# Reading a nanobody interface on a cyanovirin-N domain, mutant by mutant

Target, a cyanovirin-N domain-containing protein from sordariomyceta: MHFNFPVVLTTLALATAATADRLIVNHYGFLSGNTYTGTFVTKYDSYIIGNVDGCHTNPGVPALNRLCMDFGKRRGHFTFNGQGKRCLKETSNDFAHCSDDFAWATCSKLYYDEVKCTW

Starting nanobody: EVQLVESGGGLVQAGGSLRLFCAASGFTSRLAIIAWLRQAPGKRREWVALIDTDDNSFYADSVKDRFTISRDNAKNTVSLQMNSLKPEDTAIYFCARLDMNEENLWGQGTQVTVSS

Predicted starting complex, target first:
Amino acid sequence: MHFNFPVVLTTLALATAATADRLIVNHYGFLSGNTYTGTFVTKYDSYIIGNVDGCHTNPGVPALNRLCMDFGKRRGHFTFNGQGKRCLKETSNDFAHCSDDFAWATCSKLYYDEVKCTW
Amino acid sequence: EVQLVESGGGLVQAGGSLRLFCAASGFTSRLAIIAWLRQAPGKRREWVALIDTDDNSFYADSVKDRFTISRDNAKNTVSLQMNSLKPEDTAIYFCARLDMNEENLWGQGTQVTVSS
């Protein structure tokens, strides 16, 4: 969805909000393993990138060079080409229902919002 | 069109082998969690095998060491190799893409019949 704001207000608001990206993560607990699948959300589009556990180079988002997630510390960071490090922090962890066919598994949806880097 | 299509089912003698295929279209299977489930007549559907986005594989106890799930990224398919088949393996076999909150994508199923 494209934003159509007045040039002065849109430029100032977009400059402060244009650095706010997010990662939406599906967390599956399978037996003794964990699977984290992610969707990277920018102001332009959402990109399904699959596995997001750990560090990934060129994870399938235009110009996104690196994405690193530490789910144990509920944080991460990423770098677009030509930019410095930008950071993600877990802002919600929503319990989800795994299908009844997989009631032995656990499912949750994690939201990671962009924040000022302190790590 | 996002869909899954199963193939490779048929009639096989007990002790035999069969390989099932799950073809994905409209999405990349490597980015998804894919499972095989089965439903025998008069029984609840039960999960059989699952492969995650790191190619880790998980199996129900009833098929462990006899069945192998694998992914072929070049063909955008997931397969189930079934060895040492028993009459109790007779069922309609479905592949599914796992999602949350009952949003799984299902194939139409393929019949496997194991005769004594």

Everything here is computed: the complexes are modelled and the outcomes are a model's own rating of each interface, with nothing measured at the bench. Whether any of these designs really binds is unknown. Numbering runs sequentially along each chain, not by an antibody scheme.

The site on the target combined strand residues, including N26, Y28, F30, T35 and G50, with a loop running from A96 through W104. In the starting model, the binder's I33 (CDR1) and F58 (CDR2) lay against target F30, with I33 also touching Y28. Binder L50 (CDR2) sat between F30 and F102, and L98 (CDR3) also met F102. Around this greasy center were polar links: binder R45 formed a salt bridge with target D101, D52 hydrogen-bonded to T35, and N101 hydrogen-bonded to H97. Binder E102 sat close to target D100, a pairing of like charges.

## 1. A35->S + N101->A

This double mutant is predicted to be neutral, so the starting design remained the current lead. A35, in CDR1, touched target F102, and serine kept that contact. In CDR3, N101 had bonded to H97 through both its backbone and its side chain. Alanine kept the backbone link, lost the side-chain one, and rested against H97 and C98 instead. The surviving contacts may explain why so little changed.

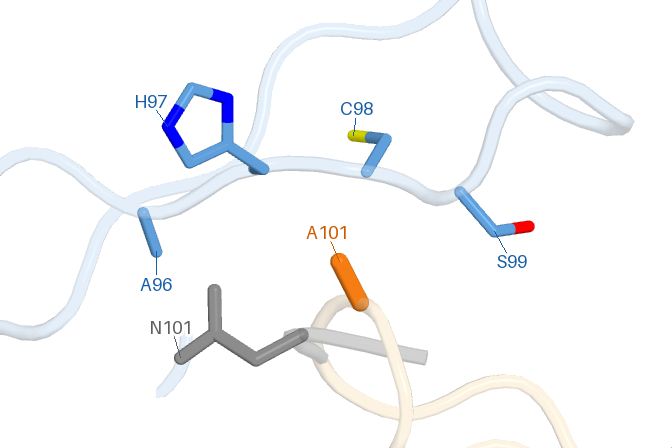
Close-up of N101->A beside target A96, H97, C98 and S99, with the old side chain in gray, the new one in orange and the target's residues in blue. Here and below, any dashes link polar atoms that lie close in one sampled model; the discussion ignores those that don't recur across predictions.

## 2. L98->F

The change at L98 made no real difference by the score, and the lead stayed as it was. This CDR3 leucine had touched only F102 on the target. The larger, aromatic phenylalanine reached Y28, F30, C98, S99 and C107 as well. Meanwhile, the neighboring N101 lost both of its hydrogen bonds to H97 and picked up one to N26. Gains and losses may roughly have cancelled out.

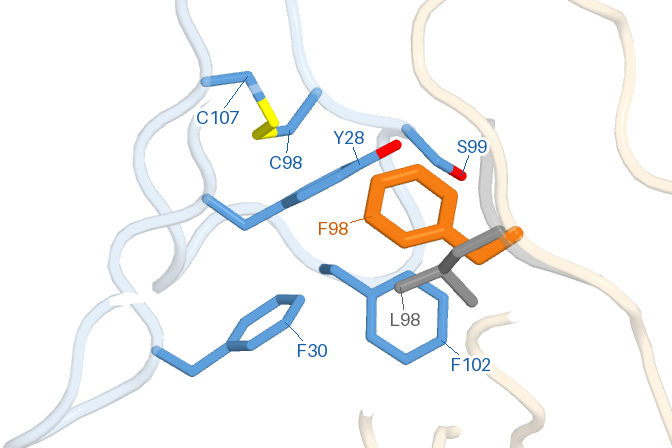
Close-up of L98->F with target Y28, F30, C98, S99, F102 and C107.

## 3. I33->T

This single change is predicted to impair binding severely, and it was not kept. I33 sat in CDR1 against target Y28 and F30. The model found no reliable placement for the mutant, so there are no new contacts to read. Threonine is smaller and more polar than isoleucine, which probably suits this aromatic patch less well.

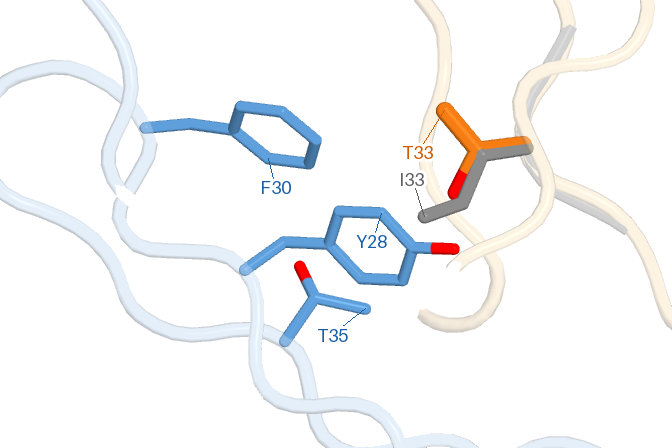
Close-up of I33->T near target Y28, F30 and T35, with the mutant laid onto the earlier design's pose.

## 4. I33->R + T53->K + F58->L

The triple mutant is computed to be highly unfavorable, leaving the lead unchanged. I33 and F58 both lay against F30 of the target, while T53 in CDR2 made only slight contact with T35, T37 and N51. Again, no dependable pose emerged. Placing a positive charge at position 33, against hydrophobic surface, is a likely part of the problem, but the three changes can't be separated.

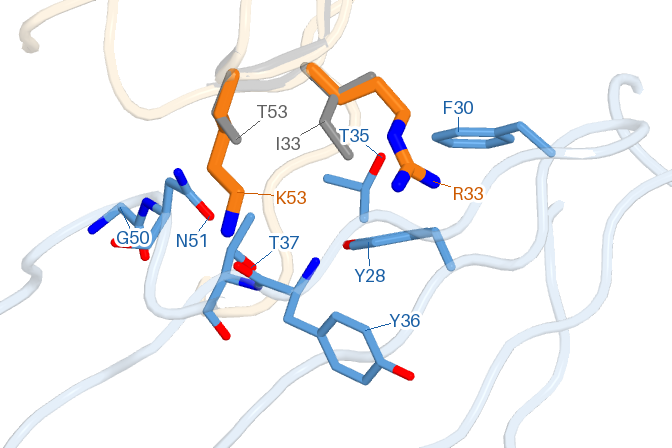
Close-up of I33->R and T53->K near target Y28, F30, T35, Y36, T37, G50 and N51, with the mutant laid onto the earlier design's pose.

## 5. L50->N + F58->A + L98->F

This combination is far inferior by the score, and none of it was carried forward. L50 had touched target F30 and F102, and F58 had touched F30. The modelled complex was too uncertain to show what replaced those contacts. Since L98->F alone was neutral, suspicion falls on the other two changes, which swap hydrophobic bulk for a polar side chain and a very small one. Which of them mattered more is unresolved.

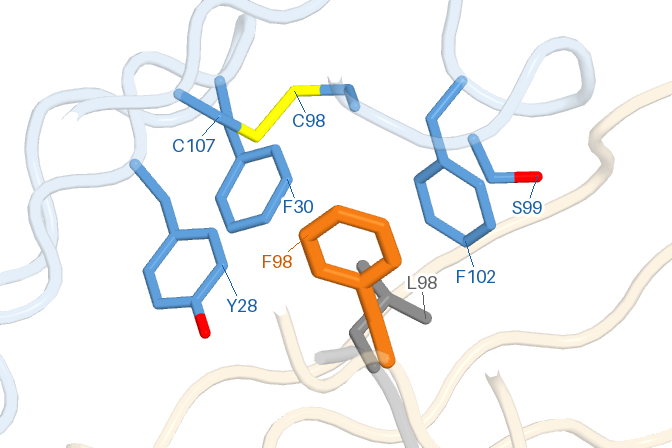
Close-up of L98->F with target Y28, F30, C98, S99, F102 and C107.

## 6. F58->Y

The mutant is predicted to improve binding, and Y58 entered the current lead. Position 58 is in CDR2, where phenylalanine had rested on target F30. Tyrosine kept that contact and added one with the target's own L31. It is still aromatic but carries a hydroxyl group, so it may suit a spot where greasy surface meets more polar surroundings.

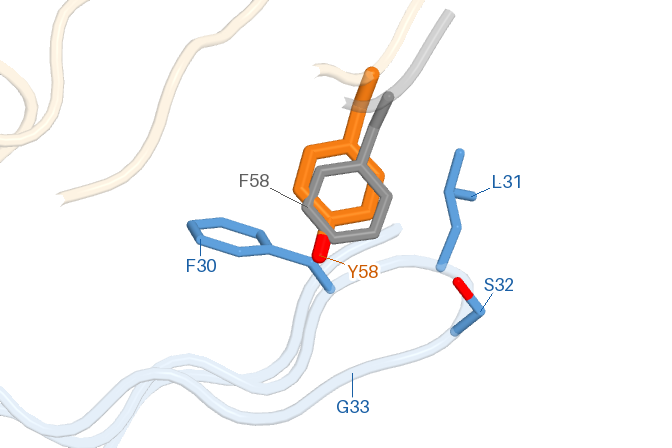
Close-up of F58->Y with target F30, L31, S32 and G33.

## 7. L98->H + E103->R

Together these CDR3 changes are predicted to be strongly deleterious, and the lead kept L98 and E103. In that lead, L98 touched target Y28, F30 and F102. Histidine held on to Y28 and F102 and reached W104, but lost F30. I33 also lost its F30 contact, and the backbone bond between N101 and H97 disappeared. E103 had no steady target contact, nor did R103. Histidine's greater polarity may be a poor match for this hydrophobic pocket, though the pair was tested only together.

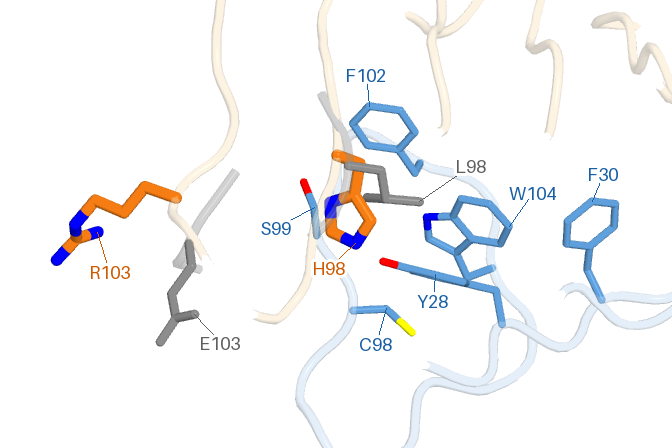
Close-up of L98->H and E103->R with target Y28, F30, C98, S99, F102 and W104.

## 8. Y58->F + L98->G + N104->L

This mutant is computed to be far worse than the lead, which was retained. Y58->F simply reversed the change from mutant 6. L98->G removed a side chain that had touched Y28, F30 and F102 of the target, and N104 had made only light contact with S99 and F102. No trustworthy pose came back. Losing the leucine's hydrophobic bulk is a plausible contributor, since Y58->F only restores a residue that the earlier lead had carried.

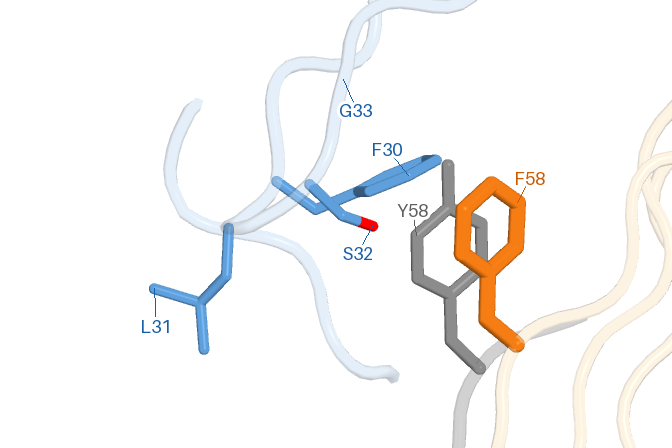
Close-up of Y58->F with target F30, L31, S32 and G33.

## 9. I33->L + E102->Q

The pair is predicted to impair binding, a plain loss, so I33 and E102 stayed. Leucine at 33 still met target Y28 and F30 but gave up T35 and T37. Q102 removed the like charge near target D100, yet it also lost E102's contact with S99. Relieving that repulsion evidently didn't compensate in the model. The contacts don't show which change was responsible.

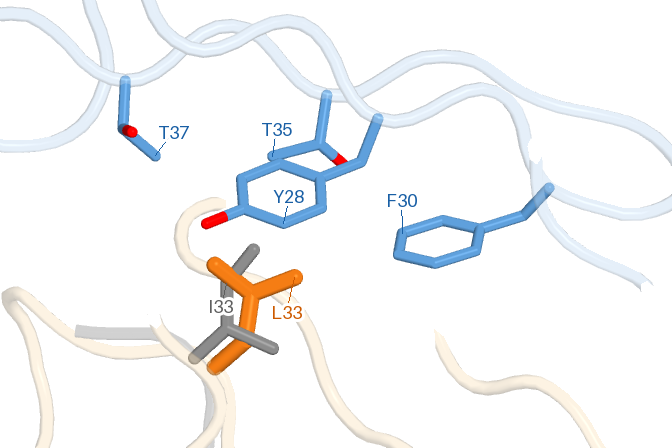
Close-up of I33->L with target Y28, F30, T35 and T37.

## 10. I33->L + D52->T + M100->V

This triple mutant is superior by the score, and all three changes joined Y58 in the current lead. L33 again kept Y28 and F30. In CDR2, T52 exchanged D52's hydrogen bond to T35 for contact with F30. In CDR3, the smaller V100 kept N26, Y28, A96 and C107 on the target while dropping H27 and S108. Several contacts were lost overall, so the contact list doesn't explain the gain, and no single change can claim it.

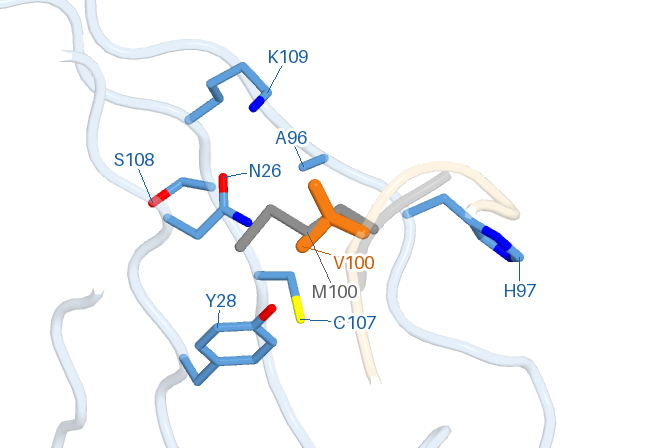
Close-up of M100->V with target N26, Y28, A96, H97, C107, S108 and K109.

## 11. A32->F + L98->H

The double mutant is predicted to be deleterious, and the lead was left alone. A32, in CDR1, had no steady target contact, while F32 lay against I48. H98 kept F102 and gained both packing and a hydrogen bond with Y28. However, L33 lost F30, W47 lost F102, and the D99 hydrogen bond to N26 vanished. The new contacts apparently didn't make up for those losses, but the two changes remain entangled.

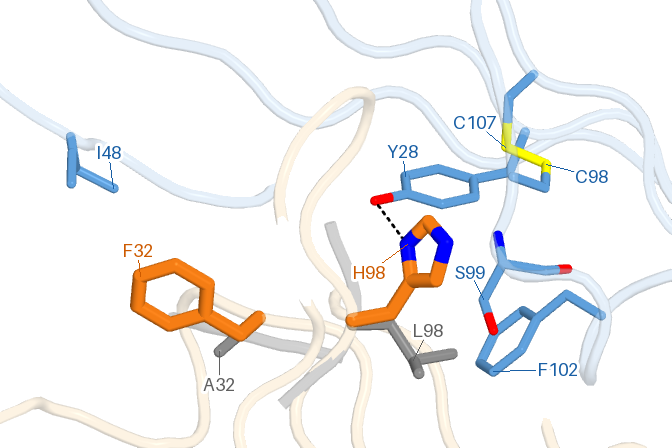
Close-up of L98->H and A32->F with target Y28, I48, C98, S99, F102 and C107.

## 12. L98->H + D99->E + N101->G

These three CDR3 changes are computed to be very unfavorable, so the lead stood. H98 again hydrogen-bonded to target Y28. E99, longer than aspartate but equally charged, lost the bond to N26. G101 lost both hydrogen bonds to H97 and was left with only faint contact there. Weaker polar anchoring of CDR3 may explain part of the drop.

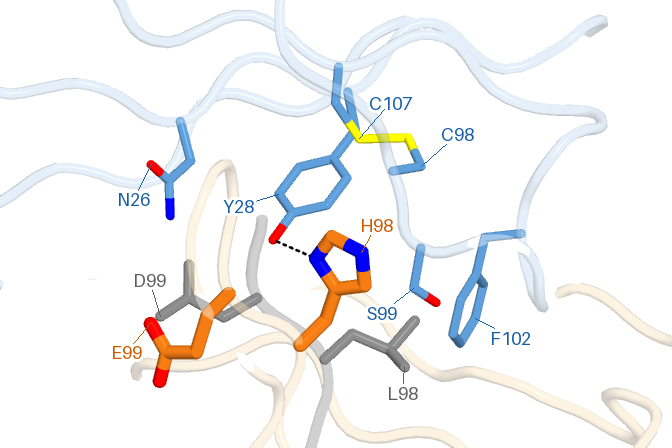
Close-up of L98->H and D99->E with target N26, Y28, C98, S99, F102 and C107.

## 13. L31->T + A35->D + D54->E

The mutant is predicted to impair binding badly, and nothing was adopted. L31 had rested on target G50, A35 on F102, and D54 had hydrogen-bonded to T35. With no credible pose, their replacements can't be traced. A negative charge at position 35, facing aromatic F102, is a reasonable suspect, though not an isolated one.

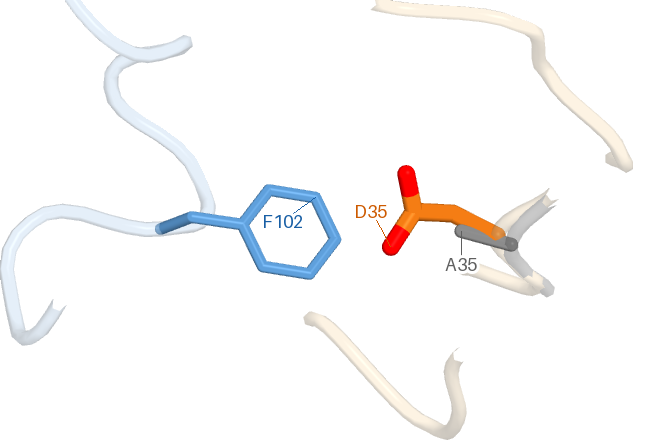
Close-up of A35->D near target F102, with the mutant laid onto the earlier design's pose.

## 14. A35->G + D99->L

This pair is inferior by the score, though less drastically than the previous mutant, and the lead was unchanged. G35 lost the contact with F102. L99 replaced D99's hydrogen bond to N26 with only a light touch on H97 and C98. Leucine can't make that side-chain hydrogen bond, which may have contributed alongside the missing methyl group at 35.

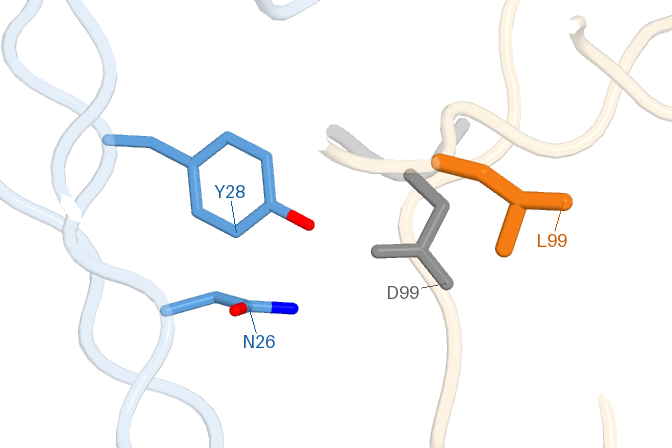
Close-up of D99->L with target N26 and Y28.

## 15. L31->I + T52->G

Here the prediction is strongly unfavorable, and the lead kept L31 and T52. I31 held G50 and added I48, so its contacts suggest no obvious harm. G52 lost T52's contact with target F30. Removing that side chain altogether may have hurt, but the contacts alone don't account for so large a drop.

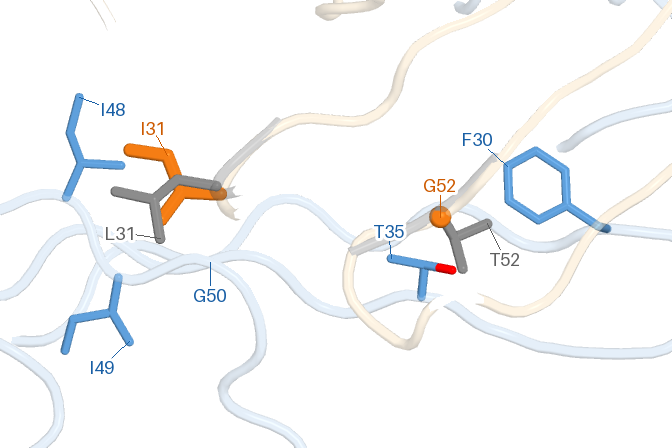
Close-up of L31->I and T52->G with target F30, T35, I48, I49 and G50.

## 16. A32->F + E103->R

This double mutant is predicted to be beneficial, and both changes were carried into the lead. F32 lay against I48, as it had in mutant 11, this time with L98 intact. R103, like E103, had no steady target contact. L50 gained W104 and Y58 gained a hydrogen bond to S32, while T52 lost F30. Added hydrophobic contact at I48 is a plausible source of the gain, but R103's share is unknown.

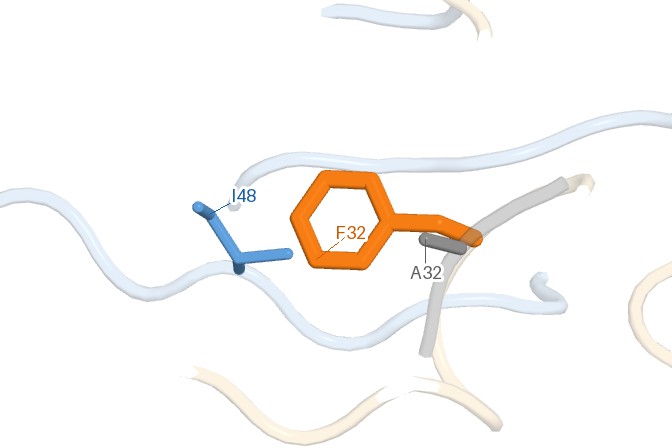
Close-up of A32->F with target I48.

Mutant 16 was the overall best, and is predicted to be far better than the starting design. It carries A32->F, I33->L, D52->T, F58->Y, M100->V and E103->R.

Final nanobody: EVQLVESGGGLVQAGGSLRLFCAASGFTSRLFLIAWLRQAPGKRREWVALITTDDNSYYADSVKDRFTISRDNAKNTVSLQMNSLKPEDTAIYFCARLDVNERNLWGQGTQVTVSS

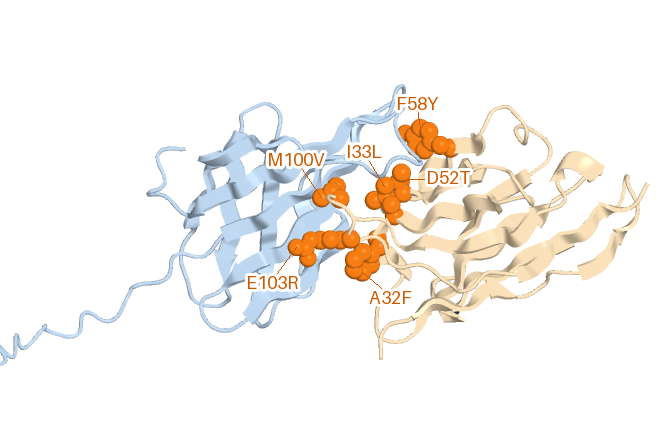
The whole final complex, with the target in pale blue, the binder in pale orange, and the side chains that differ from the start as orange spheres.

## What this target wants from a binder

The predictions favor a hydrophobic center with a few well-placed polar links. Position 33 wants a greasy side chain against target Y28 and F30: isoleucine and leucine both appeared in leads, while threonine alone was strongly unfavorable. Position 58 favors tyrosine over phenylalanine, the clearest single gain.

At 98, leucine is the safe choice and phenylalanine was neutral. Histidine appeared in three losing mutants and glycine in one, always with other changes. Keep 50 hydrophobic too, though asparagine there was tested only in company. Position 35 seems to want something small: serine was tolerated, while aspartate and glycine appeared only in losing combinations.

Phenylalanine at 32 can reach I48, and valine at 100 keeps most of methionine's contacts. Both came in through winning combinations, so their own shares are uncertain. The same goes for threonine at 52.

For polar links, keep D99 near N26 and the backbone bond from position 101 to H97. The R45 salt bridge to D101 persisted in the final model but was never tested by mutation. Above all, avoid putting charge or strong polarity into the patch formed by Y28, F30 and F102, and don't count contacts alone: some mutants gained them and still fared worse.